Q: The target is a type II toxin-antitoxin system RelE/ParE family toxin from Campylobacterales.

Target sequence: MKLRFEKEFVLSLQRKIQFIALDSLASAKAFQKGILESCEALLEMPYKYRQSLYHDDKNIRDLIYKGYTIIYAIEEEFISVLALINQESYTFKA

Starting nanobody, numbered sequentially: QVQLQESGGGLVQAGGSLRLSCATSTHTFSLYSMAWFRQAPGKEREFVAVLSSSGGSTDYANSVKNRFTISRDNAKNTVYLQMNSLKPEDTAVYYCAAGFSFGGRFDVENVVNWGQGTQVTVSS

Computed backbone of the complex, before any changes:
Amino acid sequence: MKLRFEKEFVLSLQRKIQFIALDSLASAKAFQKGILESCEALLEMPYKYRQSLYHDDKNIRDLIYKGYTIIYAIEEEFISVLALINQESYTFKA
Amino acid sequence: QVQLQESGGGLVQAGGSLRLSCATSTHTFSLYSMAWFRQAPGKEREFVAVLSSSGGSTDYANSVKNRFTISRDNAKNTVYLQMNSLKPEDTAVYYCAAGFSFGGRFDVENVVNWGQGTQVTVSS
Repeated sequence: MKLRFEKEFVLSLQRKIQFIALDSLASAKAFQKGILESCEALLEMPYKYRQSLYHDDKNIRDLIYKGYTIIYAIEEEFISVLALINQESYTFKA
Repeated sequence: QVQLQESGGGLVQAGGSLRLSCATSTHTFSLYSMAWFRQAPGKEREFVAVLSSSGGSTDYANSVKNRFTISRDNAKNTVYLQMNSLKPEDTAVYYCAAGFSFGGRFDVENVVNWGQGTQVTVSS
């Protein structure tokens, strides 16, 4: 099983690390490292996190990292990392 | 945004060498893995080389291994591709790319910014 990163996630990660780097390049590097390591850990336990609050599909999950939500999908050969959103800035209304 | 500008392309005879440069104006250069891709007419853009953001990890396409060397100079916000022992099949437009490498791989899907490309033509 391999990781695959969707374009939306990659662009969101770029925007977040560039924003953090305005204040601290070191903090931006640490954030990038933490996000990528959290994603890599999914390969060992793909179903560790709950079903996504943003999708009605049991194979779509939310990984939480320091106030951010990483939305990912479990597929046969891939774990696809779909999006990075700021959980504190996003209120789910159901 | 990362703005990328390639230079150093040209016409060279088979067996010759060229050094490509890719410069950026952004102060966040050190956060990105930097890569080179190439595209021959009528073909898909293909991976050539990648250098991690830390500078400690490289990977190369098998077709260029031991002939091409990727490097970076963070003080100059520049990445280089030294191309030795050039062959006619190396003829292509070479693109600089910035993005993120994961597990040692750098797919086109991980690119967040592309350069405009520089033409390399290798004559027999």

A: All structures and binding effects here are computed, and only experiments could confirm them.

Q: The binder's Val112, in CDR3, rests against the target's Val10 and Gln14. After V112F, does the binder attach better?

A: Yes, it is predicted to attach better, making this the incumbent, the design to beat. Phe112 touches the same helix residues, and its broad ring probably covers them more fully. Elsewhere, the binder's Val108 gains a backbone hydrogen bond to target Lys7, while Tyr32 and Asn113 lose hydrogen bonds to target Gln18 and Gln14.

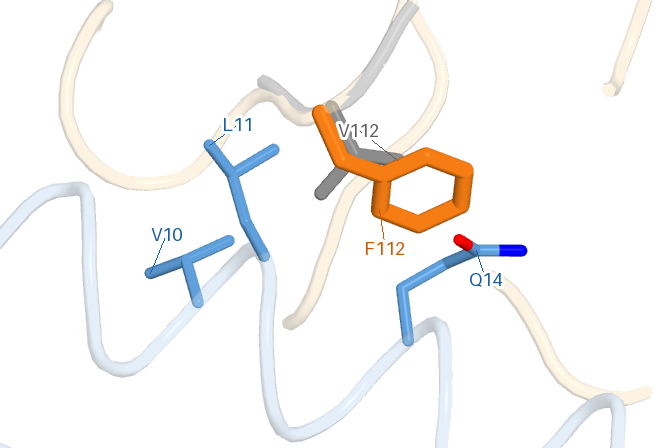
V112F beside target Val10, Leu11 and Gln14, with the old side chain gray, the new one orange and target residues blue. In every panel, a dashed line is a polar contact in that particular model; the discussion ignores those that don't recur across predictions.

Q: Phe100, in CDR3, nestles among the target's Val10, Leu13, Gln14, Ile17 and Gln32. What happens with F100Q?

A: Predicted binding gets much weaker, and no reliable bound arrangement emerges. A polar amide is probably a poor substitute for a ring in this largely greasy patch.

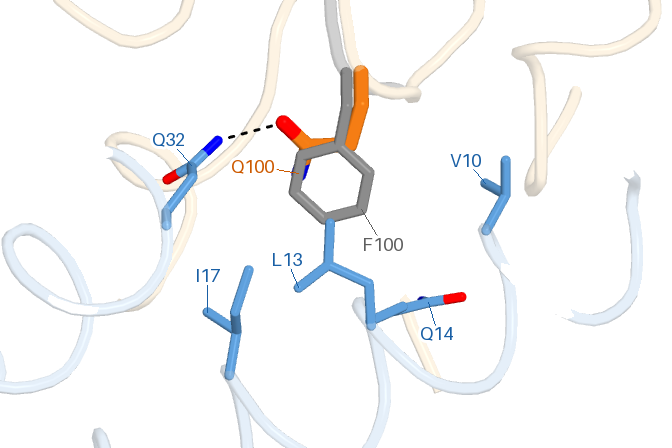
F100Q with target Val10, Leu13, Gln14, Ile17 and Gln32.

Q: Gly103, in CDR3, hydrogen-bonds through its backbone to the target's Glu40. Would G103L loosen the binder's grip?

A: No, the modelled grip stays about the same, so the incumbent stands. Leu103 leans on Glu40 in place of that bond, and the binder's Glu109 gains a backbone hydrogen bond to target Lys7. The gains and loss may cancel.

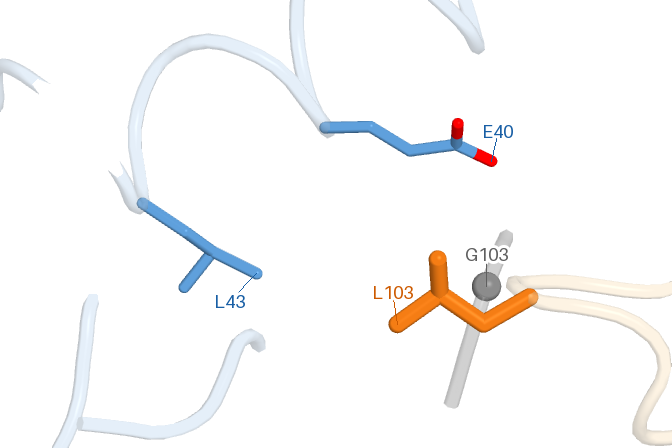
G103L with target Glu40 and Leu43.

Q: Back to the binder's Phe112, against target Val10 and Gln14. Should I expect F112Y to leave binding intact, or change it?

A: Expect a large change for the worse, with no dependable pose. Tyrosine adds only a hydroxyl, which may lack room or a hydrogen-bonding partner here.

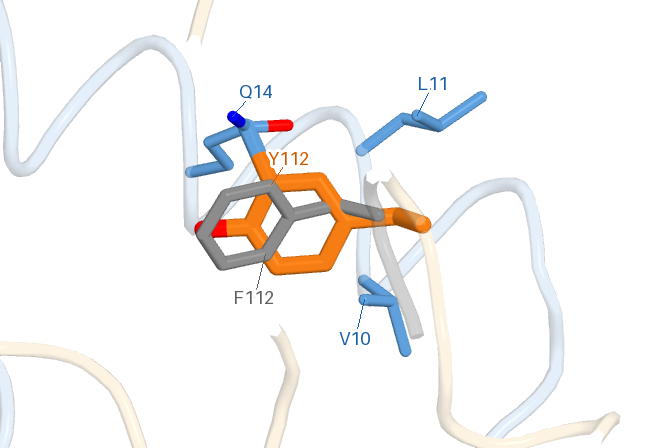
F112Y with target Val10, Leu11 and Gln14.

Q: Thr28, in CDR1, just grazes the target's Gln18, Ala21 and Leu25. Should T28A boost binding?

A: No, expect essentially no change, and the mutation is dropped. Ala28 grazes the same residues, suggesting that threonine's side chain contributes little at this edge.

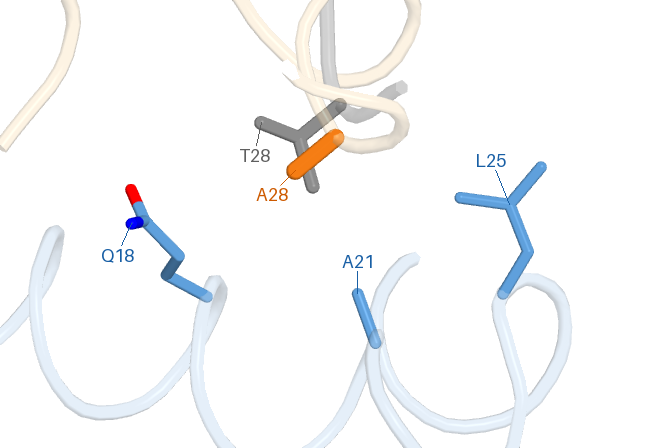
T28A with target Gln18, Ala21 and Leu25.

Q: Phe102, in CDR3, lies against the target's Phe5, Phe9, Leu13 and Leu36. Does F102I reduce affinity?

A: No, predicted affinity holds roughly steady, and Phe102 stays. Isoleucine keeps target Phe5 and Leu36, trading the others for Leu3 and Glu40. This hydrophobic surface between strand and helix apparently accepts different shapes.

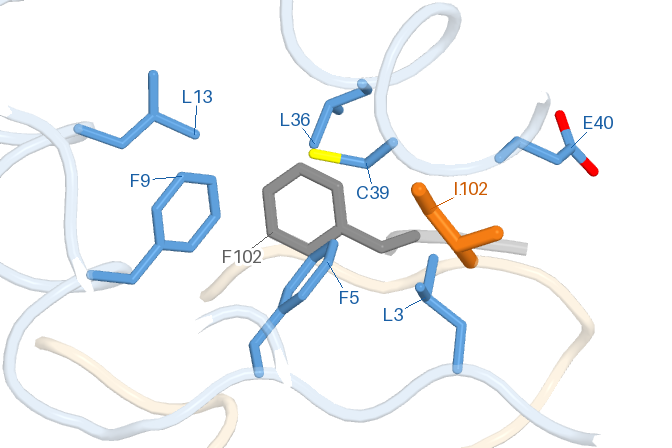
F102I with target Leu3, Phe5, Phe9, Leu13, Leu36, Cys39 and Glu40.

Q: Asn110, in CDR3, only brushes the target's Val10. Does the binder attach better after N110M?

A: Yes, far better in the prediction, and it becomes the incumbent. Met110 settles against target Phe5, where a flexible, nonpolar chain plausibly suits the ring better than a short amide. The binder's Phe102 also picks up target Leu3 and Glu40, though Val108 loses its bond to target Lys7.

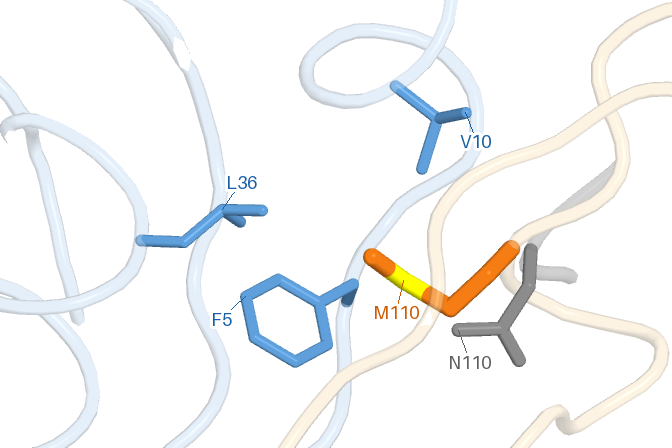
N110M with target Phe5, Val10 and Leu36.

Q: The binder's Phe102 now touches target Leu3, Phe5, Leu36, Cys39 and Glu40. What if we go with F102L?

A: Computed binding is roughly unchanged, and the incumbent remains. Leucine retains only target Phe5 and Leu36, while the binder's Phe100 also reaches Leu36. Isoleucine kept that pair too, so covering it may be what matters.

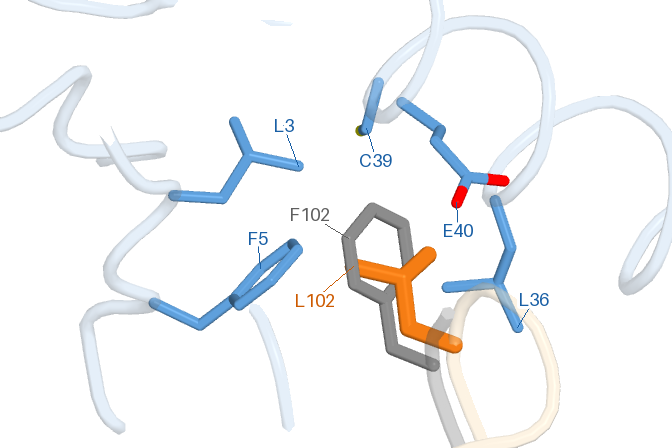
F102L with target Leu3, Phe5, Leu36, Cys39 and Glu40.

Q: In the incumbent, Phe112 presses on the target's Gln14. Would an F112I variant lose grip?

A: Yes, its predicted grip loosens sharply. Ile112 still meets Gln14, but the binder's Tyr32 loses its hydrogen bond to that residue. Since valine also trails phenylalanine, a flat ring seems to fit better than a branched chain.

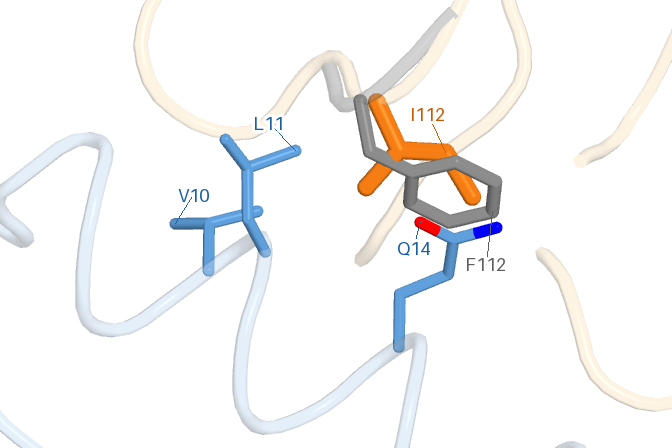
F112I with target Val10, Leu11 and Gln14.

Q: His27, in CDR1, sits against the target's Ala21. Does H27W leave binding intact, or change it?

A: Predicted binding changes greatly for the worse. Trp27 keeps Ala21 and adds target Leu22, so the contacts don't explain the decline. Its bulk might disturb the loop.

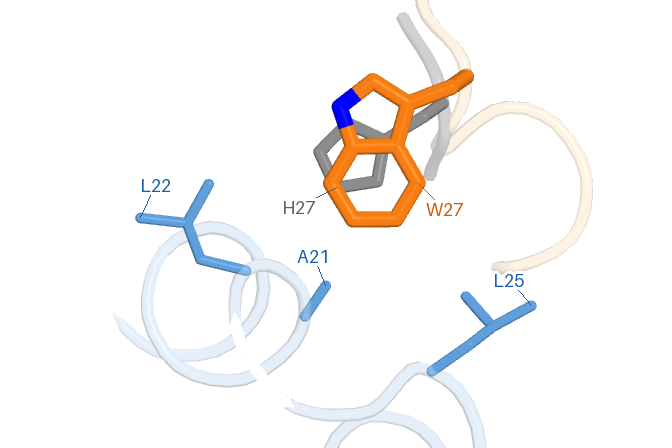
H27W with target Ala21, Leu22 and Leu25.

Q: Leu31, in CDR1, contacts the target's Leu25, Ala28 and Lys29, and its backbone hydrogen-bonds to Gln32. Should I expect a boost from L31S?

A: No, expect a steep decline, with no convincing placement on the target. Serine could still offer the backbone bond, so the likely loss is leucine's nonpolar packing against the helix.

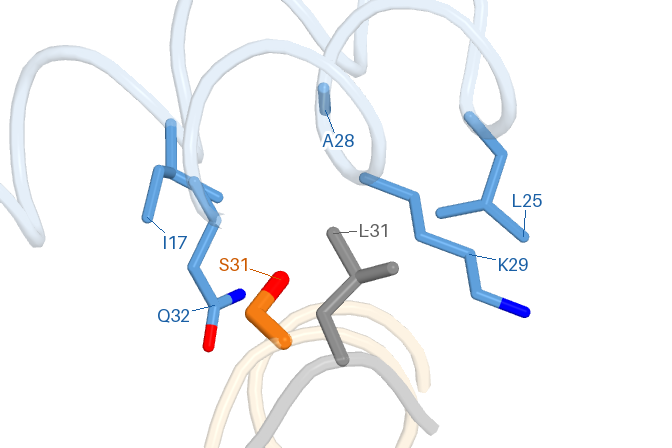
L31S, laid onto the earlier design's pose, with target Ile17, Leu25, Ala28, Lys29 and Gln32.

Q: The binder's Phe100 still touches target Val10, Leu13, Gln14, Ile17 and Gln32. Does F100W reduce affinity?

A: Yes, predicted affinity falls a long way. Trp100 keeps those contacts except Val10, and the binder's Tyr32 no longer hydrogen-bonds to target Gln14. The larger ring probably fits awkwardly and unsettles its neighbours.

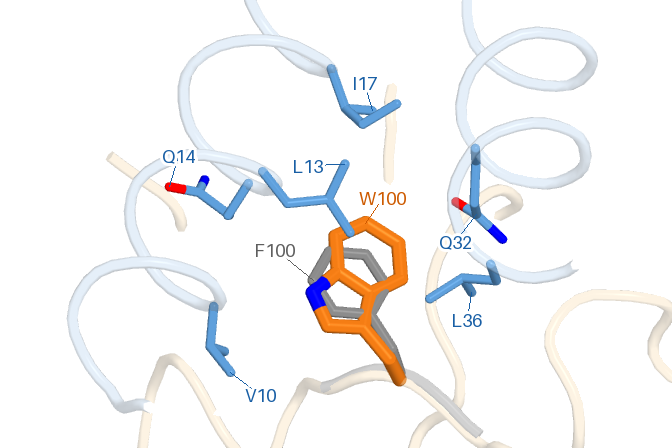
F100W with target Val10, Leu13, Gln14, Ile17, Gln32 and Leu36.

Q: Arg105, in CDR3, has no consistent contact with the target. Does R105D help the binder attach?

A: No, it is modelled to attach far less well. Asp105 makes no lasting contact either, leaving the result unexplained. Reversing the charge could affect loop shape or longer-range electrostatics.

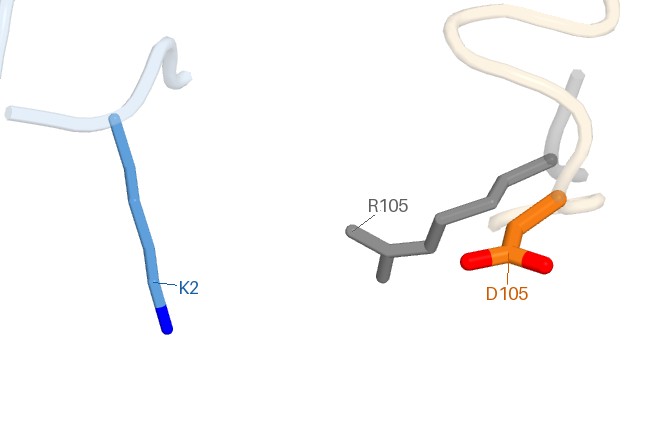
R105D with target Lys2.

Q: What happens if the binder's Phe112, on target Gln14, is changed by F112Q?

A: Predicted binding weakens greatly, and the pose becomes uncertain. Glutamine could in principle hydrogen-bond to Gln14, but the site seems to favor a nonpolar ring face.

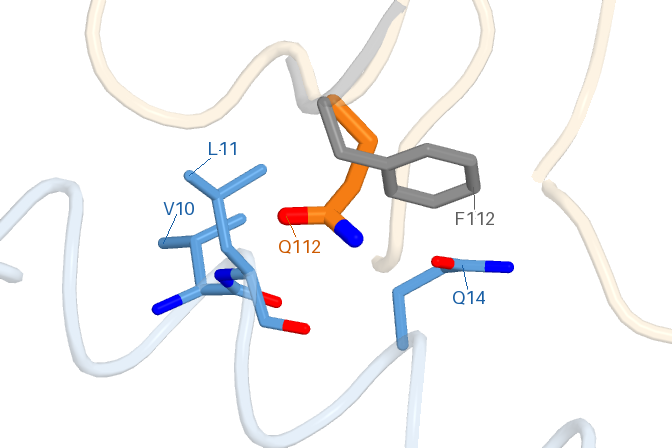
F112Q, laid onto the earlier design's pose, with target Val10, Leu11 and Gln14.

Q: Take the binder's Phe100 again, amid target Val10, Leu13, Gln14, Ile17 and Gln32. Would F100L cost grip?

A: Yes, the computed grip is much looser. Leu100 merely skims target Leu13, Ile17, Gln32 and Leu36, although the binder's Leu31 gains contact with Ile17. Taken with glutamine and tryptophan, this suggests the site needs phenylalanine's size and shape as well as its greasiness.

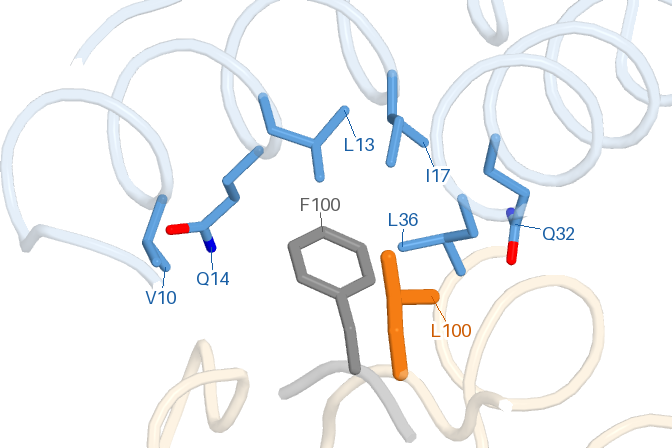
F100L with target Val10, Leu13, Gln14, Ile17, Gln32 and Leu36.

Q: In the incumbent, Gly103 makes only glancing contact with the target's Glu40. Should I expect G103R to leave binding intact, or change it?

A: Expect a change for the better, giving a new incumbent. Arg103 lies along target Glu40 and Leu43 and forms a salt bridge with Glu40. Leucine brought no gain on an earlier design, so the positive charge probably matters. The binder's Thr26 also gains a hydrogen bond to target Gln18, and its Glu109 meets target Phe5.

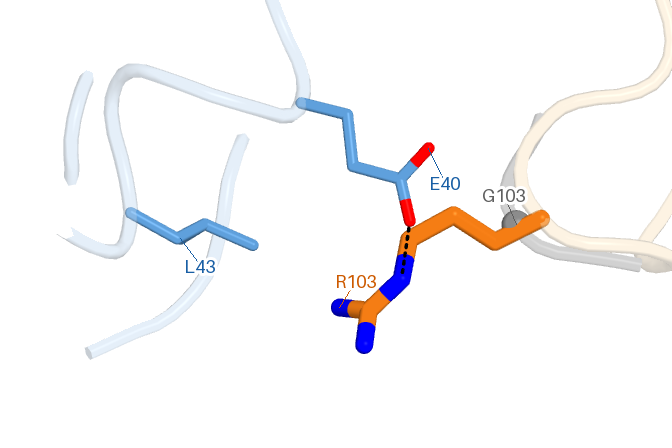
G103R with target Glu40 and Leu43.

Q: Which design comes out best overall?

A: The one carrying V112F, N110M and G103R. It is predicted to bind far better than the start, with a confidently modelled interface.

Final sequence: QVQLQESGGGLVQAGGSLRLSCATSTHTFSLYSMAWFRQAPGKEREFVAVLSSSGGSTDYANSVKNRFTISRDNAKNTVYLQMNSLKPEDTAVYYCAAGFSFRGRFDVEMVFNWGQGTQVTVSS

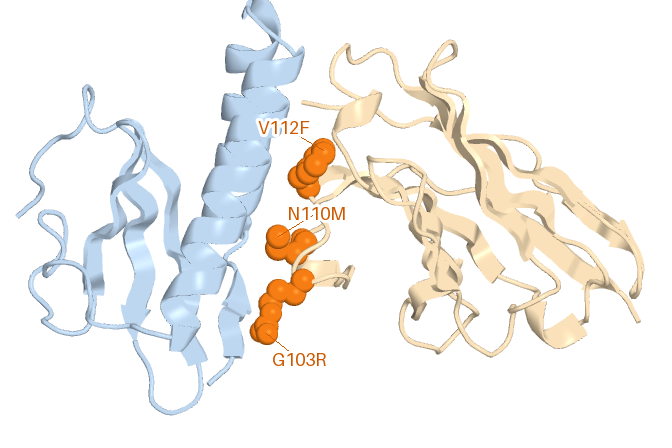
The final complex, with the target pale blue, the binder pale orange and side chains that differ from the start as orange spheres.

Q: What does this target want from a binder?

A: The predictions favor closely fitted nonpolar side chains, mostly from CDR3. They favor phenylalanine at binder position 100, against target Val10, Leu13 and Ile17, and at 112, against target Gln14. Methionine at 110 covers target Phe5, and arginine at 103 pairs with target Glu40. Position 102 accepts phenylalanine, isoleucine or leucine over target Phe5 and Leu36.

In CDR1, the favored design keeps Leu31 against target Leu25, Ala28 and Lys29, and Tyr32 hydrogen-bonded to target Gln14, while position 28 tolerates alanine.

The predictions argue against polar, branched or larger replacements for the binder's Phe100 and Phe112, and against serine at 31, tryptophan at 27 and aspartate at 105, even though that last position makes no steady contact.